# Designing an antibody Fv against a bacterial plasmid stabilization system protein

The target, a bacterial plasmid stabilization system protein: MRIEIKASFVKDLKTVPKDFREKITTVICTMEQASNLSNLTGIKKLKGYQNFYRIQVGAYRLGFVLEENTIVLVRFLHRKEIYRFFP

The starting antibody Fv: VH: EVQLVESGGGLVKPGGSLRLSCAASGFTFSSYYMHWVRQTPEKRLEWVATIYHDGSSTYFPDSVKGRFTISRDNAKNSLYLQMNSLRAEDTAVYYCARGEMLGGLPIPRVMDVWGQGTTVTVSS VL: DIVMTQTPLSLSVTPGQPASISCKSSQRDRYPNVDPDVNWYLQKPGQSPQLLIYYADDRFSGVPDRFSGSGSGTDFTLKISRVEAEDVGVYYCMQGSDRPYTFGGGTKVEIK

Folding the sequences together gives this model.
Amino acid sequence: MRIEIKASFVKDLKTVPKDFREKITTVICTMEQASNLSNLTGIKKLKGYQNFYRIQVGAYRLGFVLEENTIVLVRFLHRKEIYRFFP
Amino acid sequence: EVQLVESGGGLVKPGGSLRLSCAASGFTFSSYYMHWVRQTPEKRLEWVATIYHDGSSTYFPDSVKGRFTISRDNAKNSLYLQMNSLRAEDTAVYYCARGEMLGGLPIPRVMDVWGQGTTVTVSS
Amino acid sequence: DIVMTQTPLSLSVTPGQPASISCKSSQRDRYPNVDPDVNWYLQKPGQSPQLLIYYADDRFSGVPDRFSGSGSGTDFTLKISRVEAEDVGVYYCMQGSDRPYTFGGGTKVEIK
């Protein structure tokens, strides 16, 4: 699947510990190689929203939107913060 | 030192074709998204094309879609722009540009290194 | 297409004085709570463009701290706290929120 990145995701990474930055890189590689969302583990669709999803990465959550075959990375925040800002 | 060097510009008649090349050095070329951006005689900057690091996806504005093709050869550290059915409005300086990486993630819309440019003139 | 409108078209600045350049987009990012994807470039005379500011307010590596960016929504600003002779050139804003990626028309900065 194609990957696109929003500025908010990049800014979120500045506050994320190095080991989680390495983990998210692995998750993104898996997303690029996947043919659809069913190949991804820890995924959840956000209730009440069209095509808004999150993936669990330890204590962090990756918030993204799926548009056709493109994953748009929007936020990467601690589980305590993600739902205040995503969507 | 990171470098991008464009070549292949020249004078061409309307309806003609031209192939631009960009030689990359000083970085791991295969890890970066690459772009073509042109500067018109009026000094406006226009995005022309984007290609993914592995060549799997390409993007174009409607103004060049169907006429231009972007490609890369990661083994040769080279980026290409094939321009067909050229028009007078395609007259510009063509730059290749490298997408920025932040924390090991490609940022396809941020262009941190630009080449010197190669001039394309489309005229009768 | 998103239109990026820069003002002023040109600036003539006494060395050491501040300069301010405005860039306005015709629409905001379509996703809520998304930081702006607006970048600033400088093209010095006879050179190719160079990146100054990305994501509205992040200074690129090696760019002097007299350059700062700000803005949100549709309104963005580049400021130079003290203009130096080496800052002469044309400044462009760019949006990367939606394809096609689009540039502002440019602001020429010169020393008087």
């Amino acid at each position: 699947m194609r990957i696109e990145i929003k500025a908010s995701f990049v800014k979120d990474l500045k506050t994320v510990p190095k080991d989680f930055r390495e983990k998210i890189t692995t998750v993104i590689c898996t997303m690029e190689q996947a043919s659809n969302l069913s190949n991804l583990t820890g995924i959840k669709k956000l209730k009440g929203y069209q095509n808004f999803y999150r993936i669990q990465v330890g204590a962090y959550r990756l918030g993204f939107v799926l548009e056709e075959n493109t994953i748009v990375l929007v936020r990467f925040l601690h589980r305590k913060e993600i739902y205040r800002f995503f969507p | 030192e990171v470098q991008l060097v464009e070549s292949g510009g020249g004078l061409v008649k309307p309806g003609g074709s031209l192939r631009l090349s960009c030689a990359a050095s000083g970085f791991t070329f295969s890890s970066y998204y690459m772009h073509w951006v042109r500067q018109t005689p009026e000094k406006r900057l226009e995005w022309v094309a984007t290609i993914y690091h592995d060549g799997s996806s390409t993007y174009f504005p409607d103004s060049v879609k169907g006429r231009f093709t972007i490609s890369r050869d990661n083994a040769k550290n080279s980026l290409y722009l094939q321009m067909n059915s050229l028009r007078a409005e395609d007259t510009a300086v063509y730059y290749c540009a490298r997408g920025e990486m932040l924390g090991g993630l490609p940022i396809p819309r941020v262009m941190d290194v630009w080449g010197q440019g190669t001039t394309v003139t489309v005229s009768s | 297409d998103i239109v990026m409108t820069q003002t002023p078209l040109s600036l003539s600045v006494t060395p050491g004085q501040p300069a301010s350049i405005s860039c306005k987009s015709s629409q905001r990012d379509r996703y809520p709570n998304v930081d702006p994807d607006v970048n600033w470039y400088l093209q010095k005379p006879g050179q190719s463009p160079q990146l100054l500011i990305y994501y509205a307010d992040d200074r690129f590596s090696g760019v002097p701290d007299r350059f700062s960016g700000s803005g949100s929504g549709t309104d963005f600003t580049l400021k130079i706290s003290r203009v130096e002779a080496e800052d002469v050139g044309v400044y462009y804003c760019m949006q990367g929120s939606d394809r096609p990626y689009t540039f502002g028309g440019g602001t020429k900065v010169e020393i008087k």

Binder residues are marked HC (heavy chain) or LC (light chain), and unmarked residues belong to the target. Numbering is sequential along each chain.

The site centers on the target's first strand (Arg2 to Ile5), the loop residue Lys6 and the helix that follows (Ala7 to Lys14). Ile28 in another helix and the strand residues Val65, Glu67 and Val72 extend it. All structures and binding effects here are computed estimates that await experimental confirmation. Each design is compared with its parent, the best design so far.

## 1. HC Arg109 and LC Asp37

This design puts methionine in place of HC Arg109, which hydrogen-bonds to the Ile5 backbone, and glutamate in place of LC Asp37, which grazes Ala7. The modeled complex suggests that the pair tightens binding, and it becomes the parent.

HC Met109 makes no steady contact. LC Glu37 packs against Lys6 and Ala7, forming a salt bridge to the former and a hydrogen bond to the latter's backbone. Glutamate's extra methylene plausibly supplies the reach, although this design cannot separate the two mutations.

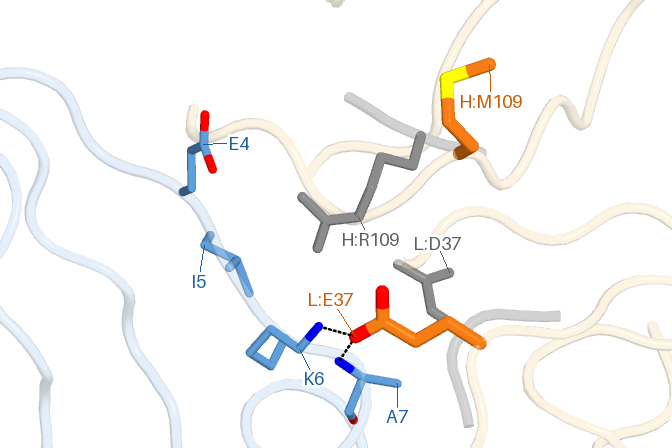
LC Asp37 to glutamate and HC Arg109 to methionine beside Glu4, Ile5, Lys6 and Ala7, with old side chains gray, new ones orange and target residues blue. Each close-up shows one of several predicted models, with close polar atoms joined by dashes; the text goes by what most predictions agree on, which may be fewer bonds.

## 2. LC Tyr54

Tryptophan goes in place of LC Tyr54, a framework residue that brushes Lys14. The mutation is predicted to disfavor binding and is dropped. The larger ring only skims Val10 and Lys14, and these contacts do not explain the loss.

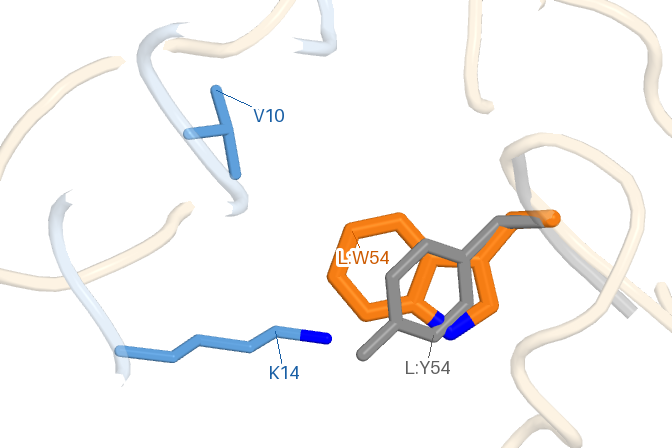
LC Tyr54 to tryptophan near Val10 and Lys14.

## 3. HC Pro108

Histidine goes in place of HC Pro108, which rests against Ile5 from CDR-H3. In the prediction, the change seems to help, and it is carried forward.

The histidine only grazes Glu4. Elsewhere, HC Tyr52 gains a hydrogen bond to Glu32, while HC Ile107 leaves Val10 and LC Asn33 stops packing against Pro87. The benefit may be indirect, with removal of the rigid proline letting the binder settle differently.

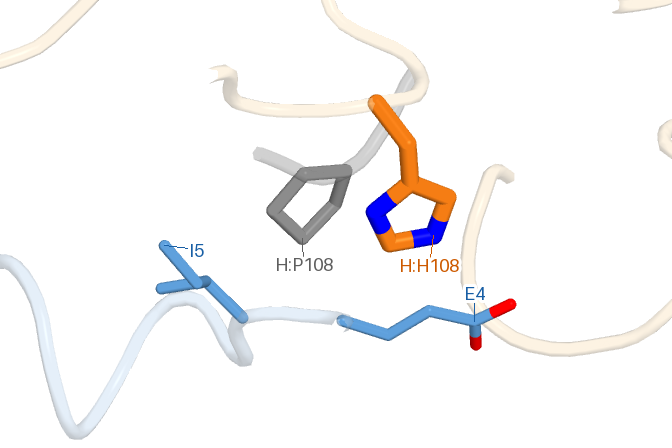
HC Pro108 to histidine near Glu4 and Ile5, with the old binder laid onto the new pose.

## 4. HC Leu105 and LC Tyr31

Valine goes in place of HC Leu105, and glycine in place of LC Tyr31. The leucine contacts Ile5 and Ile28; the tyrosine lies against Lys6, Val65 and Val72 and hydrogen-bonds to Glu67. Modeling suggests that the pair greatly loosens binding, so the parent stays. No reliable complex emerges, and either truncation could be responsible.

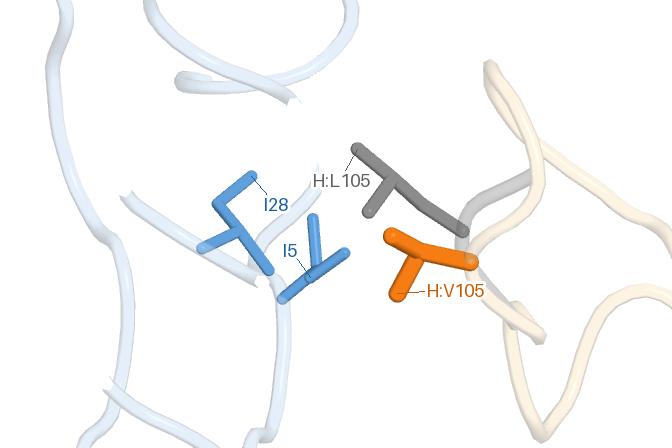
HC Leu105 to valine, with Ile5 and Ile28.

## 5. LC Tyr31

Glycine in place of LC Tyr31 now stands alone, removing the side chain that meets Lys6, Val65, Glu67 and Val72. This CDR-L1 mutation is predicted to strongly disfavor binding and is discarded.

Again the binder cannot be placed with confidence, so this mutation suffices for a loss like that in design 4. Glycine probably both removes an aromatic anchor and makes the loop more flexible.

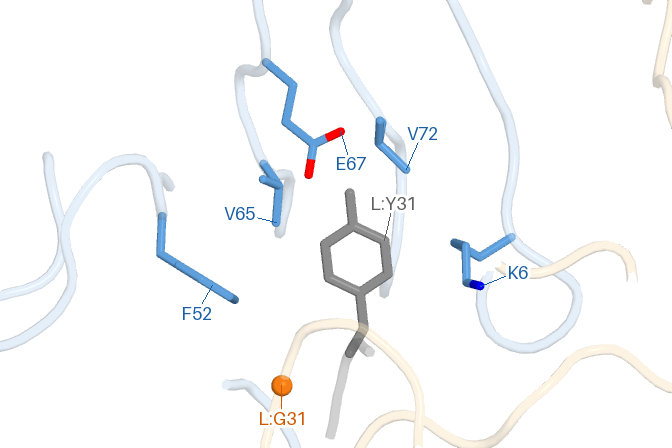
LC Tyr31 to glycine, with Lys6, Phe52, Val65, Glu67 and Val72.

## 6. LC Asp35

Tryptophan goes in place of LC Asp35, which lies against Ala7, Ser8 and Lys11. The change seems to do essentially nothing to predicted binding, and the parent stays. Tryptophan touches the same residues, suggesting that this position tolerates bulk and does not need a negative charge.

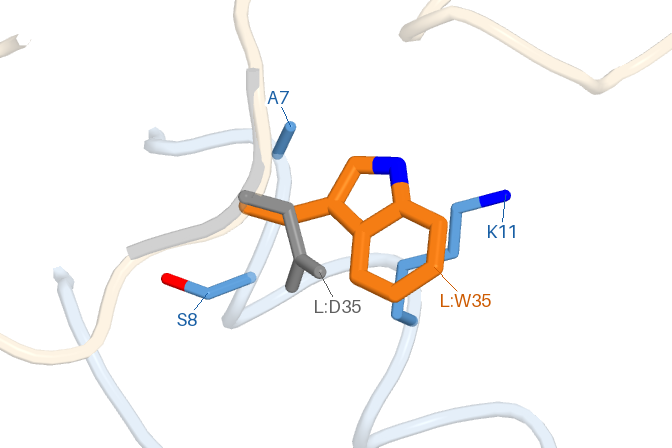
LC Asp35 to tryptophan beside Ala7, Ser8 and Lys11.

## 7. LC Tyr55

Valine goes in place of LC Tyr55, a CDR-L2 residue covering Ala7, Val10 and Lys11. The modeled complex suggests looser binding, and the mutation is dropped.

Valine keeps Ala7 and Lys11, hydrogen-bonding to the latter through its backbone, but misses Val10. LC Asn33 also loses its hydrogen bond to Arg75. A short, branched side chain probably cannot span this helix face as a ring does.

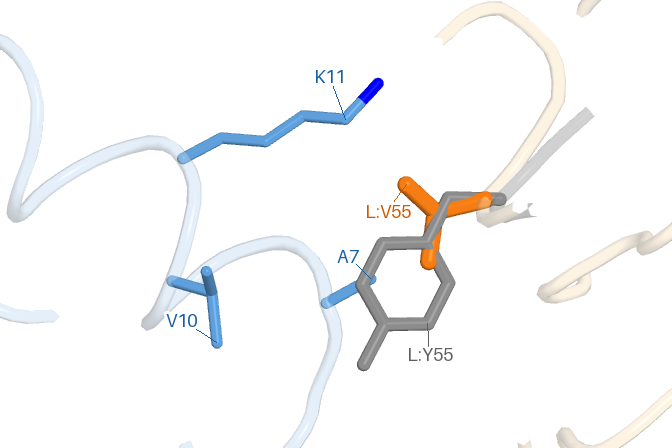
LC Tyr55 to valine beside Ala7, Val10 and Lys11.

## 8. HC Gly103

Phenylalanine goes in place of HC Gly103, which has no lasting contact with the target. This CDR-H3 mutation is predicted to favor binding, and the design becomes the parent.

The ring packs against Val10, Leu13, Lys14 and Arg21. It likely buries nonpolar surface that glycine leaves uncovered, since even lysine and arginine offer hydrocarbon stems beneath their charged tips.

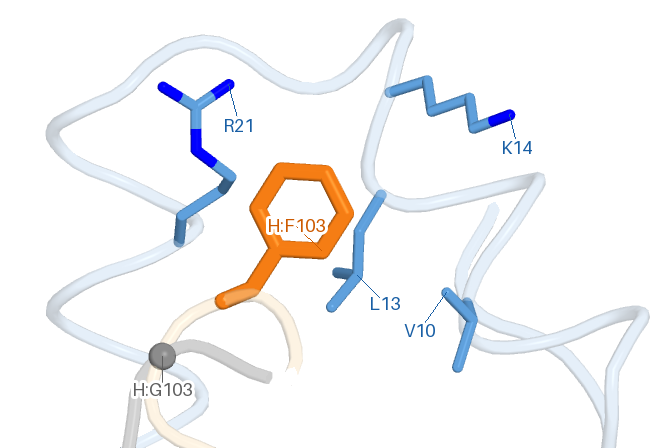
HC Gly103 to phenylalanine among Val10, Leu13, Lys14 and Arg21.

## 9. LC Asp58 and LC Ser97

Asparagine goes in place of LC Asp58, which forms salt bridges with Lys11 and Lys14, and threonine in place of LC Ser97, which brushes Lys6. The combined change seems to hurt predicted binding and is not kept.

LC Asn58 manages only a hydrogen bond to Lys14, and the bridge from LC Asp57 to Lys11 gives way to one from LC Asp35. LC Thr97 still brushes Lys6. Lost charge is the likelier cause, though neither mutation is tested alone.

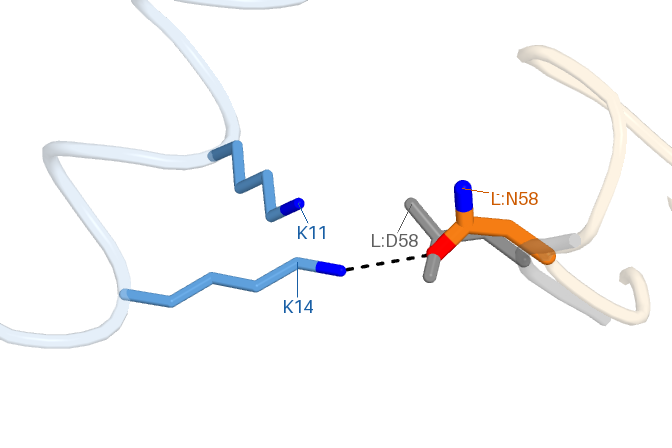
LC Asp58 to asparagine beside Lys11 and Lys14.

## 10. HC Met109

Arginine returns in place of HC Met109, which makes no steady contact. The modeled complex suggests that binding is about unchanged, so methionine stays.

Arginine forms a salt bridge with Glu4 but sits near the like charge of Lys6, and HC Tyr52 trades its hydrogen bonds to Ile3 and Glu32 for one to Glu4. These effects may cancel. The result also points to LC Glu37 as the likely source of the gain in design 1.

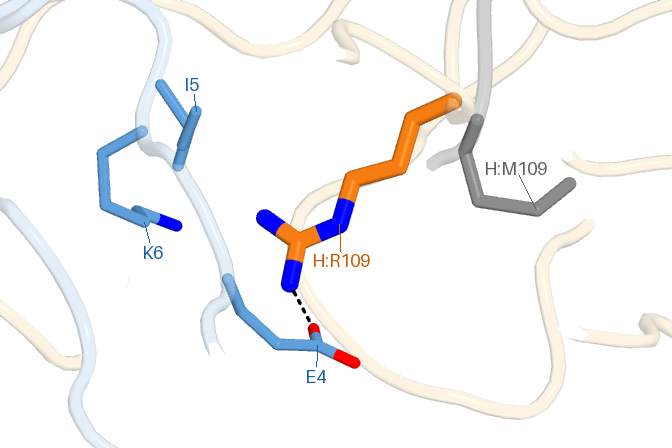
HC Met109 to arginine near Glu4, Ile5 and Lys6.

## 11. HC Leu105

Valine alone goes in place of HC Leu105, which contacts Ile5 and Ile28. The mutation is computed to disfavor binding and is dropped. Valine reaches both isoleucines, though HC Tyr52 stops packing against Glu32. Being one carbon shorter, valine may fill this hydrophobic patch less snugly.

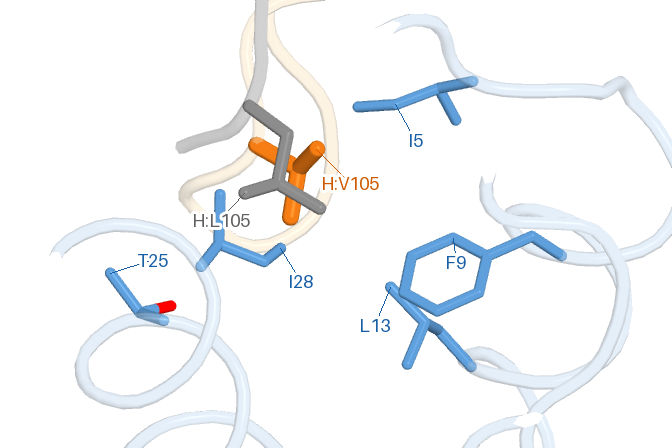
HC Leu105 to valine among Ile5, Phe9, Leu13, Thr25 and Ile28.

## 12. LC Asp35 and LC Tyr55

Tryptophan goes in place of both LC Asp35, which touches Ala7, Ser8 and Lys11, and LC Tyr55, which now touches Ala7 and Val10. The change seems to make little difference to predicted binding, and the parent stays.

Both rings preserve those contacts, and LC Trp55 adds Lys11. A different aromatic residue can apparently cover the helix about as well as tyrosine.

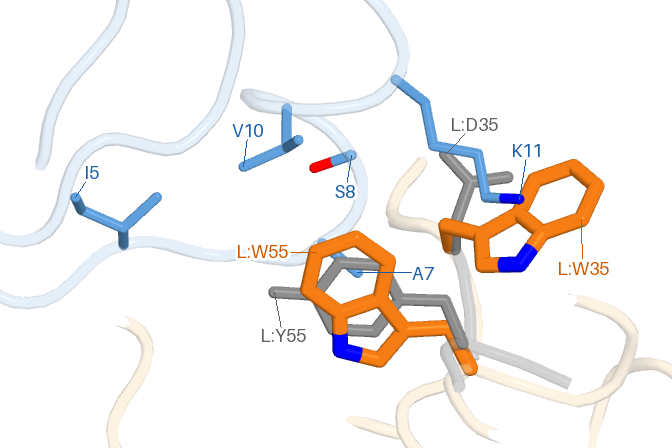
LC Asp35 and LC Tyr55 to tryptophan near Ala7, Ser8, Val10 and Lys11.

## 13. LC Tyr55

Alanine goes in place of LC Tyr55, removing the ring that lies over Ala7 and Val10. The modeled complex suggests much looser binding, and the mutation is discarded.

Alanine meets only Lys11, through packing and a backbone hydrogen bond, while HC Tyr52 and HC His53 each lose a contact with Glu32. With tryptophan tolerated, valine worse and alanine far worse, coverage of the helix appears to be what matters here.

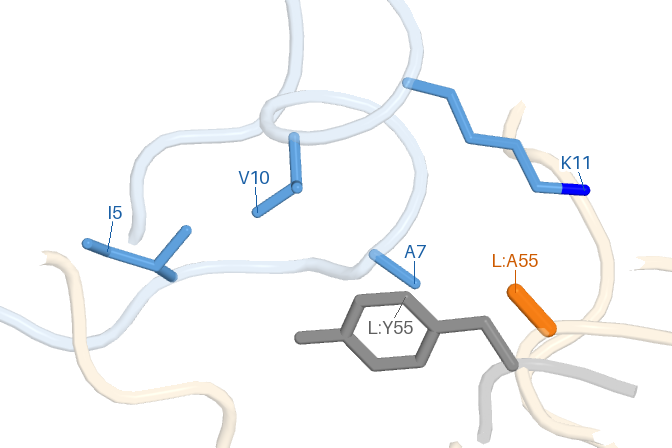
LC Tyr55 to alanine near Ile5, Ala7, Val10 and Lys11.

## 14. HC Tyr33

Asparagine goes in place of HC Tyr33, which hydrogen-bonds to the Ile3 backbone. This CDR-H1 mutation has a roughly neutral influence on predicted binding and is not adopted.

Asparagine makes no lasting contact, but CDR-H3 rearranges. HC His108 gains a backbone hydrogen bond with Ile5, and HC Ile107 moves from Ile5 to Val10, which HC Leu102 and HC Phe103 release. The new contacts may offset those lost.

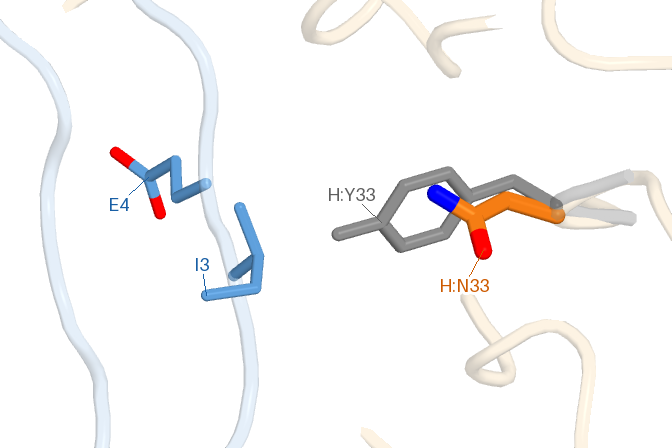
HC Tyr33 to asparagine near Ile3 and Glu4.

## 15. HC Leu105 and HC Pro106

Glycine goes in place of HC Leu105, the partner of Ile5 and Ile28, and valine in place of HC Pro106, which skims Ile5. The change seems to hurt predicted binding severely, so the parent stays.

HC Gly105 only grazes Thr25, HC Val106 makes no steady contact, and HC Phe103 loses Val10 and Lys14. An emptied hydrophobic patch and a reshaped loop may both contribute.

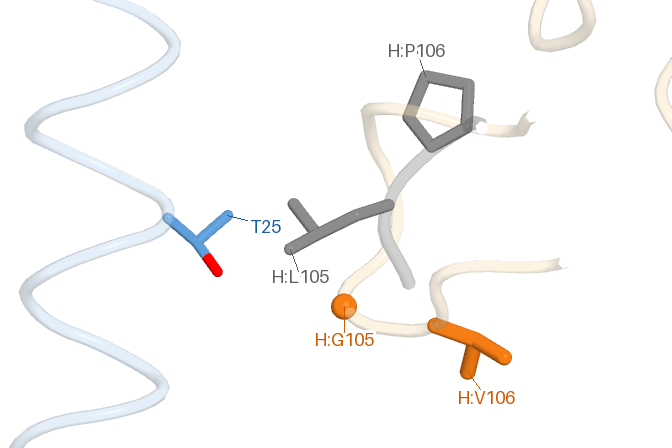
HC Leu105 to glycine and HC Pro106 to valine near Thr25, with the old binder laid onto the new pose.

## 16. HC Leu105 and LC Arg99

Valine in place of HC Leu105, which sits on Ile5 and Ile28, accompanies tyrosine in place of LC Arg99, which forms a salt bridge with Glu4. The modeled complex suggests that the pair greatly loosens binding, and neither is kept.

Valine retains only Ile28, tyrosine finds no steady partner, and HC hydrogen bonds to Arg2 and Ile3 disappear. The loss exceeds that from valine alone, suggesting that the salt bridge matters.

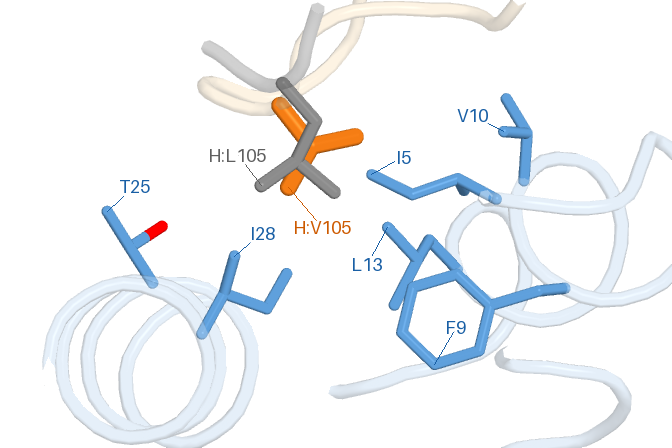
HC Leu105 to valine among Ile5, Phe9, Val10, Leu13, Thr25 and Ile28.

## 17. HC Leu105 and LC Val34

Valine again goes in place of HC Leu105, against Ile5 and Ile28, now with threonine in place of LC Val34, which brushes Ser8 and Val74. The pair is predicted to disfavor binding and is dropped.

HC Val105 keeps both isoleucines, LC Thr34 brushes only Ser8, and LC Asn33 loses Phe85. The outcome resembles design 11, so threonine shows no clear effect of its own.

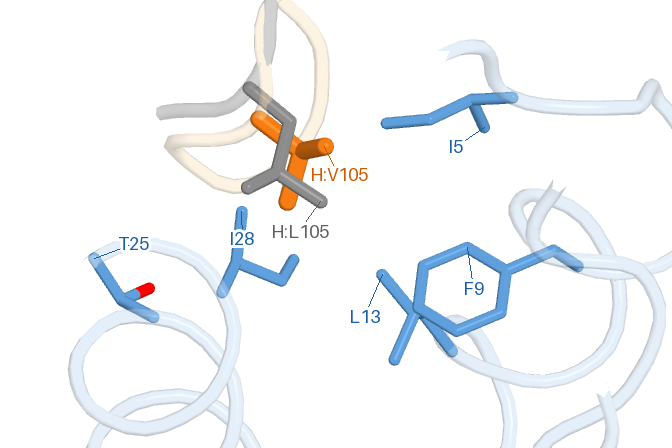
HC Leu105 to valine beside Ile5, Phe9, Leu13, Thr25 and Ile28.

## The resulting binder

The best overall is design 8, which carries HC Phe103, HC His108, HC Met109 and LC Glu37. It is predicted to bind far better than the starting Fv, with a confidently modeled interface.

Its sequence: VH: EVQLVESGGGLVKPGGSLRLSCAASGFTFSSYYMHWVRQTPEKRLEWVATIYHDGSSTYFPDSVKGRFTISRDNAKNSLYLQMNSLRAEDTAVYYCARGEMLFGLPIHMVMDVWGQGTTVTVSS VL: DIVMTQTPLSLSVTPGQPASISCKSSQRDRYPNVDPEVNWYLQKPGQSPQLLIYYADDRFSGVPDRFSGSGSGTDFTLKISRVEAEDVGVYYCMQGSDRPYTFGGGTKVEIK

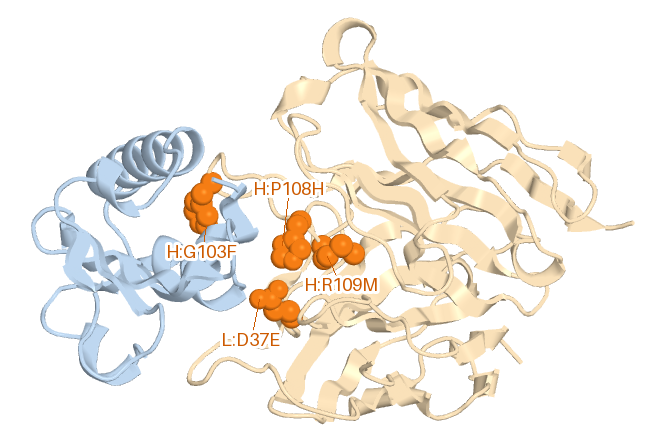
The whole final complex, with the target pale blue, the binder pale orange and side chains that differ from the start as orange spheres.

## What this target wants from a binder

The predictions favor substantial nonpolar side chains on the target's hydrophobic surfaces: LC Tyr31 over Val65 and Val72, an aromatic ring at LC 55 over Ala7 and Val10, HC Phe103 against Val10 and Leu13, and HC Leu105 against Ile5 and Ile28.

Around these, they favor complementary charges: LC Glu37 for Lys6, LC Asp58 for Lys11 and Lys14, and LC Arg99 for Glu4, although this evidence comes from paired mutations. Histidine is preferred to proline at HC 108, probably for indirect reasons. HC 33, HC 109 and LC 35 tolerate the alternatives tried.

The predictions argue against shrinking LC Tyr31, LC Tyr55 or HC Leu105, and probably against neutralizing the charged partners. Added bulk pays at HC 103, where it reaches new surface, but tryptophan gains nothing at LC 35 and is best avoided at LC 54.